# Substitutions in a minibinder against YbeY

The target is endoribonuclease YbeY from Pseudomonadota.

Target sequence: MRLNLSVQYACARDGCPPRTDVLRWVRAALDEEVVLRADITVRFVDADEGRALNVDYRGRDYATNVLSFPYEQGAHLAGDLVVCQPVLATEASAQCKPFAQHAAHLIVHGTLHLQGRDHETSDADAEAMETEERRILAGLGLPDPYADDC

Starting minibinder sequence: DEEEEKERLKRIKKVLDKYAKELKSLGFHVSPATDDNTGKKGFKVILVKKIKESESEKKKKGLKKLIKFFRNNRMKSSPEEVEARLRQLRGLQ

All structures and outcomes here come from computational prediction, and none has been measured in an experiment.

## Round 1

D36->N + L47->A + R71->K is predicted to impair binding severely. In the starting design, binder loop residue D36 forms a salt bridge with target R13, strand residue L47 hydrogen-bonds through its backbone to target Y71, and helix residue R71 rests against target D39. The variant cannot be placed reliably. Losing the aspartate's charge may matter, but the substitutions cannot be separated. The starting design remains the current lead.

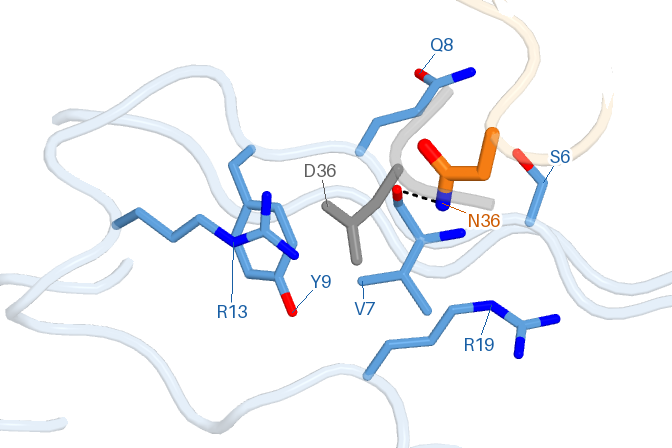
D36->N near target V7, Y9 and R13, with the old side chain gray, the new one orange and target residues blue. These views use one predicted model apiece and draw its polar contacts as dashes; some don't hold up in repeat predictions, and the text doesn't count them.

## Round 2

A large drop in affinity is expected from D35->S + I46->V + I67->E. Binder D35, in a loop, hydrogen-bonds to target S6, while I46 on the second strand and I67 on the second helix lie against target F69 and Y71, respectively. No dependable binding mode emerges. Shortening one isoleucine and charging the other plausibly weakens the hydrophobic cover over these rings.

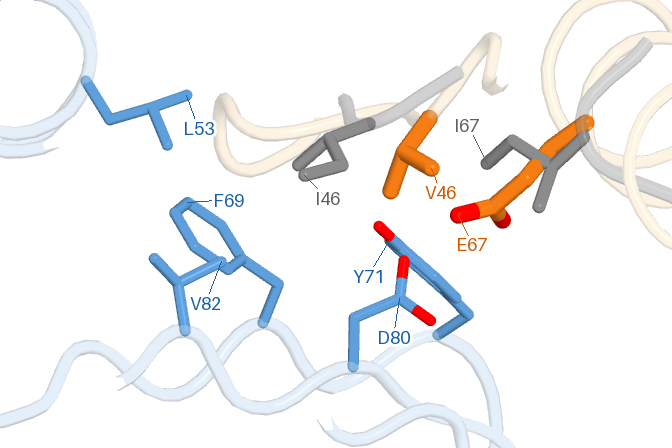
I46->V + I67->E near target F69 and Y71, overlaid on the earlier pose.

## Round 3

S31->I + I67->F + R71->H is expected to reduce affinity sharply. Binder S31, on the first strand, gives up the hydroxyl that bonds to target E49, and rigid rings replace the side chains facing target Y71 and D39. Crowding is possible, but the variant's placement is too uncertain to tell.

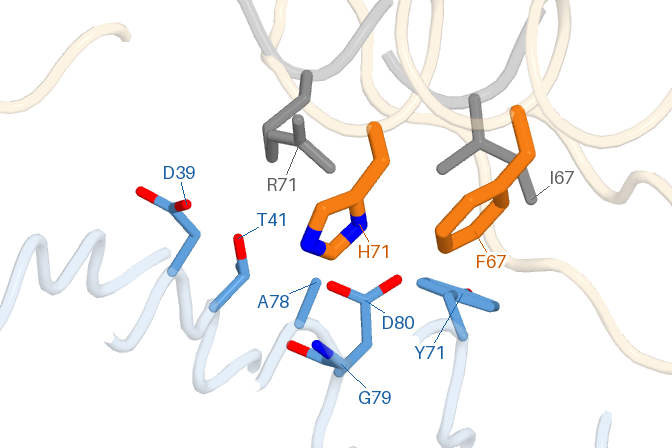
R71->H + I67->F near target D39 and Y71, overlaid on the earlier pose.

## Round 4

With S31->E + K50->F + I67->Y, binding is predicted to be greatly impaired. Binder loop residue K50 originally lies along target Y57, and I67 along target Y71. Both become aromatic, and no credible pose results. Glutamate at binder position 31 could also repel target E49, the serine's hydrogen-bond partner.

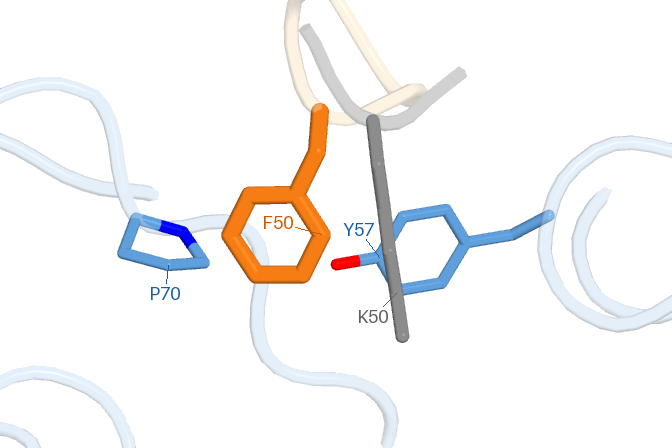
K50->F near target Y57 and P70, overlaid on the earlier pose.

## Round 5

N37->V is predicted to improve binding. This binder loop position touches R19, on a target helix, both before and after the change. Valine may suit the nonpolar stretch of the arginine side chain better than an amide does, or it may restrain the loop. The gain comes even though binder D35 loses its hydrogen bond to target S6. The variant becomes the current lead.

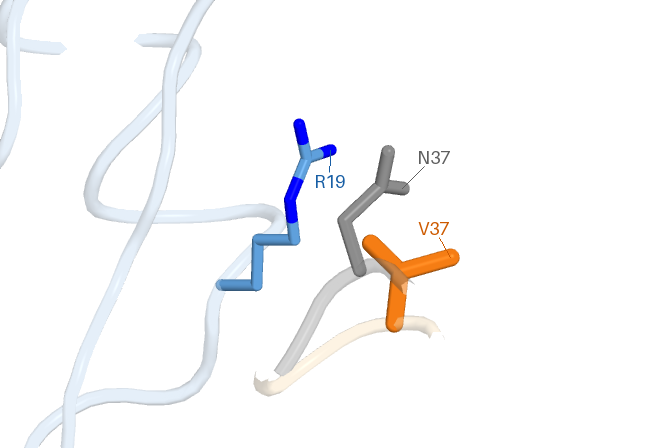
N37->V beside target R19.

## Round 6

D36->M + V45->M + L47->D is expected to reduce affinity substantially. In the current lead, binder D36 nestles against target V7, Y9 and R19, strand residue V45 only grazes target Y71 and D80, and L47 lies against target Y71 as well as bonding to it. The variant has no trustworthy pose. Aspartate at 47 could in principle keep the backbone bond, but it is a poor replacement for leucine's nonpolar surface.

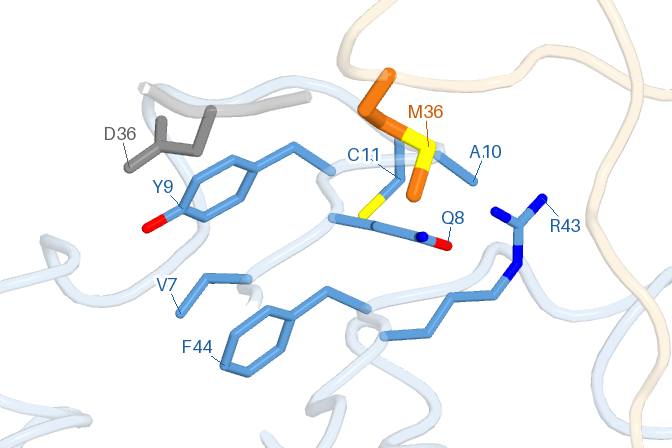
D36->M near target V7, Q8 and Y9, overlaid on the earlier pose.

## Round 7

Affinity is expected to be enhanced by S31->A + I67->L + R90->K. Binder A31 only brushes target R43 and E49, but its strand neighbor H29 now touches E49 and takes over the hydrogen bond. L67 keeps the contact with target Y71, and position 90, on the binder's third helix, stays away from the target. Binder V48 loses contact with target Y57.

The serine hydroxyl thus seems dispensable, although no single substitution can be credited with the gain. All three enter the current lead.

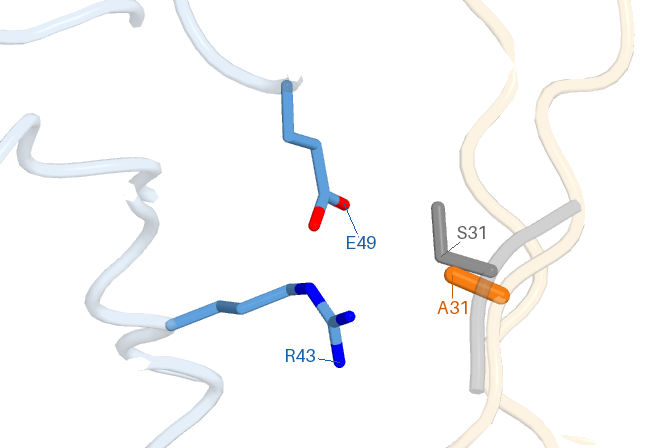
S31->A beside target R43 and E49.

## Round 8

On its own, L67->F is predicted to impair binding. Phenylalanine still meets target Y71, but binder R71, one helical turn away, loses contact with target D39. A new salt bridge between binder K24 and target D56 does not compensate. The larger ring may disturb how the helix sits, so the current lead keeps leucine.

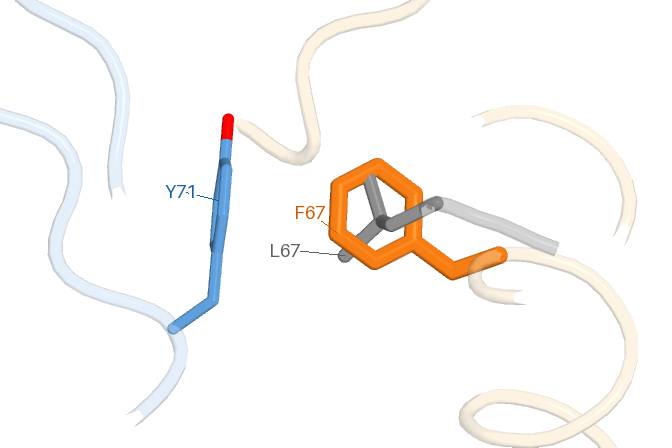
L67->F beside target Y71.

## Round 9

A33->D + I46->G + V48->E is expected to reduce affinity markedly. Binder loop residue A33 contacts target Q8, I46 covers target F69, and loop residue V48 sits against target D56 and F69. The variant finds no convincing position. Glycine strips nonpolar cover from F69 and may loosen the strand, while glutamate would bring negative charge close to D56.

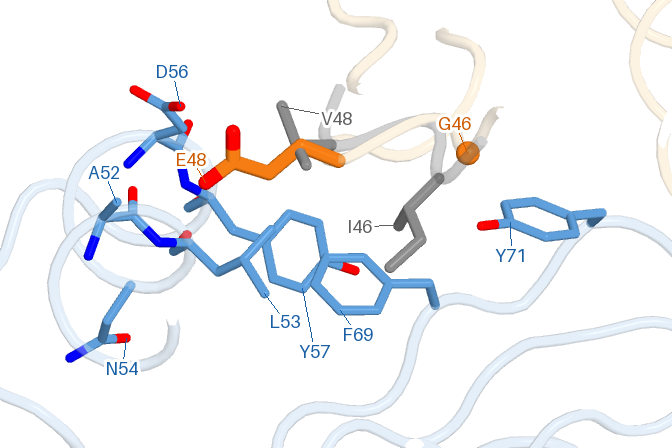
V48->E + I46->G near target D56, Y57 and F69, overlaid on the earlier pose.

## Round 10

I46->E alone is predicted to impair binding severely. The binder's isoleucine lies against F69 on a target strand, and with glutamate the complex can no longer be modelled reliably. A carboxylate is costly to bury against an aromatic ring, and target D80 is nearby. This isolated change suggests that position 46 needs a nonpolar side chain.

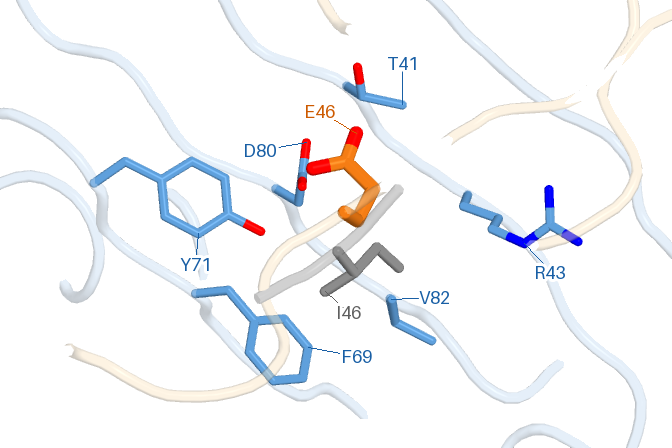
I46->E near target F69, Y71 and D80, overlaid on the earlier pose.

## Round 11

P32->K + I46->A + K64->R is expected to bring a steep reduction in affinity. Binder P32, on the first strand, makes a backbone hydrogen bond to target R43, and helix residue K64 touches target E72. The variant's pose is unresolved. Lysine at 32 would remove proline's rigidity and add positive charge near R43, while alanine at 46 may be too short to cover target F69.

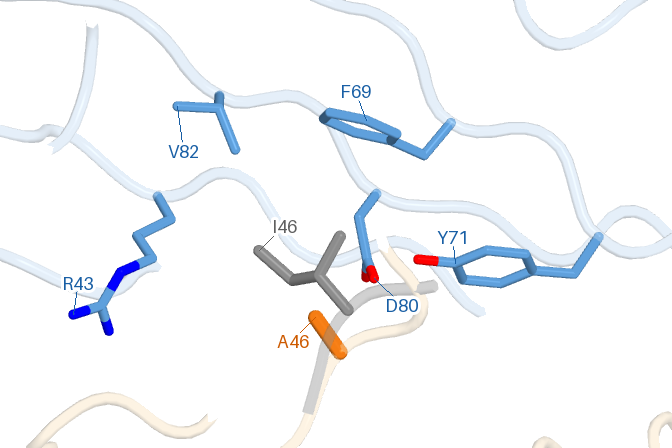
I46->A near target R43, F69 and Y71, overlaid on the earlier pose.

## Round 12

For A31->L + I46->L + L47->D, the prediction is heavily impaired binding. Binder A31 sits at the edge of target R43 and E49, while I46 and L47 engage target F69 and Y71. No reliable pose is found. Leucine keeps position 46 nonpolar, but with added bulk at 31 and a charge at 47, whether it is tolerated remains open.

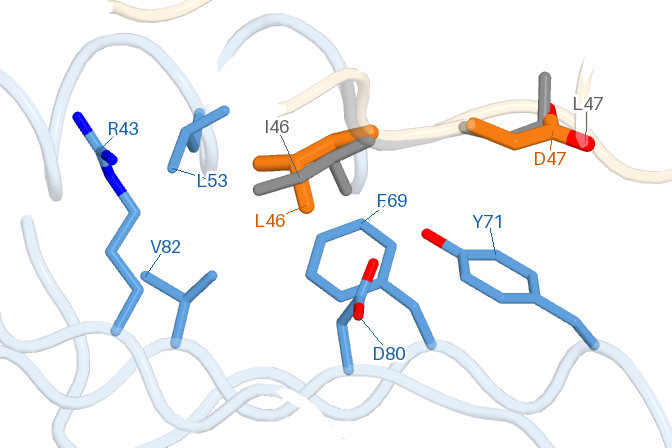
I46->L + L47->D near target F69 and Y71.

## Round 13

D36->N + K64->G + R71->E is expected to reduce affinity greatly. In the current lead, binder D36 touches target V7 and forms a salt bridge with target R19. N36 contacts target Y9 and R19 but lacks that bridge. Binder G64 loses the lysine's contact with target E72, and E71, replacing the arginine that met target D39, lies close to the like charge of target D80. All three changes plausibly worsen the match of charges.

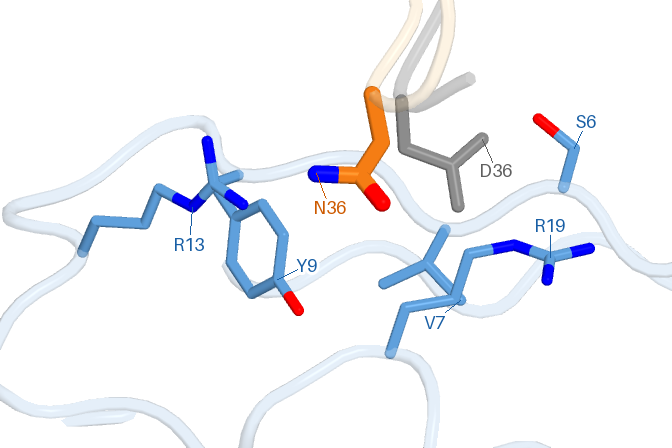
D36->N near target V7, Y9 and R19.

## Round 14

Binding is predicted to be strongly impaired by V45->S + K64->F + L67->F. The binder shifts: position 45 goes from skimming target D80 to skimming target Q8, and F64 glances off target Y71 where lysine met target E72. F67 still contacts Y71.

Elsewhere, binder V37 leaves target R19, and binder strand residue K44 loses its packing against target T41 and its salt bridge to target D80. The drop exceeds that of L67->F alone, so the other substitutions probably contribute.

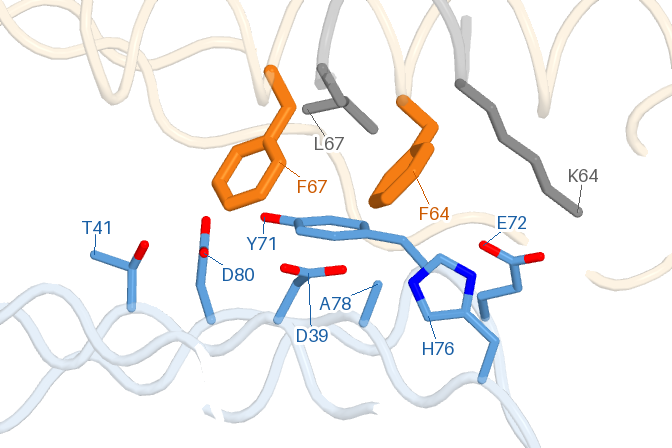
K64->F + L67->F near target Y71 and E72.

## Round 15

N73->K + S77->A + V82->I is expected to enhance affinity. These binder positions lie in the second helix, the following loop and the third helix, and none touches the target consistently before or after. However, binder D36 gains contact with target S6, and binder R74 hydrogen-bonds to target N4. R74 also approaches the like charge of target R19, which binder V37 no longer touches.

The benefit is presumably indirect, perhaps through the binder's own packing. The three substitutions join the current lead together.

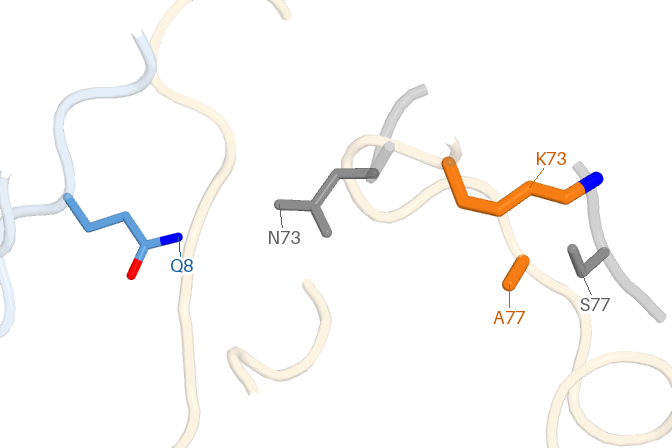
N73->K + S77->A, with target Q8 shown.

## Round 16

L47->M is predicted to impair binding substantially. Methionine preserves both the backbone hydrogen bond and the packing with target Y71, so local contacts do not explain the size of the loss. Binder R71 trades its packing against target D39 for a hydrogen bond to that residue's backbone, a contact with target Y71 and a salt bridge to target D80. Meanwhile, binder D36 loses contact with target S6, and binder R74 loses its bond to target N4. The more flexible side chain may seat the binder differently. The current lead keeps leucine.

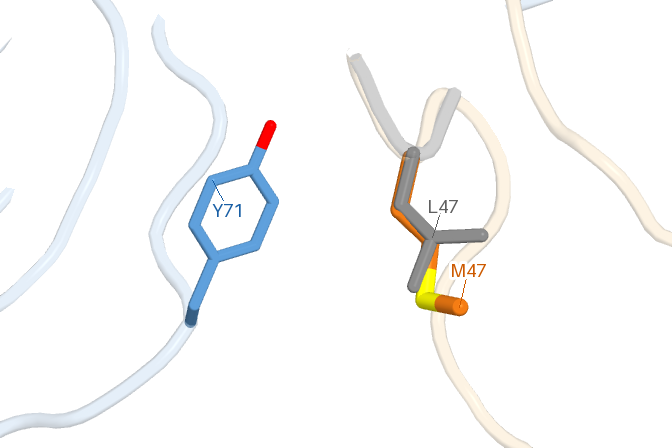
L47->M beside target Y71.

## The best design

The round 15 design is the best overall, carrying S31->A + N37->V + I67->L + N73->K + S77->A + V82->I + R90->K. It is expected to have much higher affinity than the starting design, and its interface is predicted with confidence.

Final sequence: DEEEEKERLKRIKKVLDKYAKELKSLGFHVAPATDDVTGKKGFKVILVKKIKESESEKKKKGLKKLLKFFRNKRMKASPEEIEARLRQLKGLQ

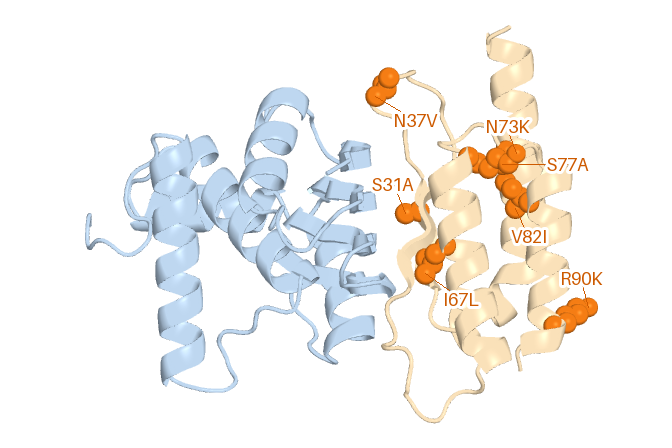
The final complex, with the target pale blue, the binder pale orange and side chains that differ from the start as orange spheres.

## What this target wants from a binder

The predictions favor aliphatic side chains against target F69 and Y71: binder I46 and V48 at F69, and L47 and L67 at Y71. Single substitutions argue against glutamate at 46, methionine at 47 and phenylalanine at 67, so shape appears to matter along with hydrophobicity.

Around this patch, the favored model pairs binder D36 with target R19 and binder K44 with target D80 and T41. Binder H29 and R74 hydrogen-bond to target E49 and N4, and the backbones of binder P32 and L47 bond to target R43 and Y71. Binder K50 and R71 rest against target Y57 and D39. Valine is preferred to asparagine at binder position 37, although its contact with target R19 does not persist.

Evidence from combined substitutions is less certain. It favors a small residue at binder position 31 and keeping the charges at 36, 64 and 71, and it warns against acidic side chains at 47, 48 and 67. Changes away from the interface can also improve predicted binding while leaving the contacts with the target's aromatic rings intact.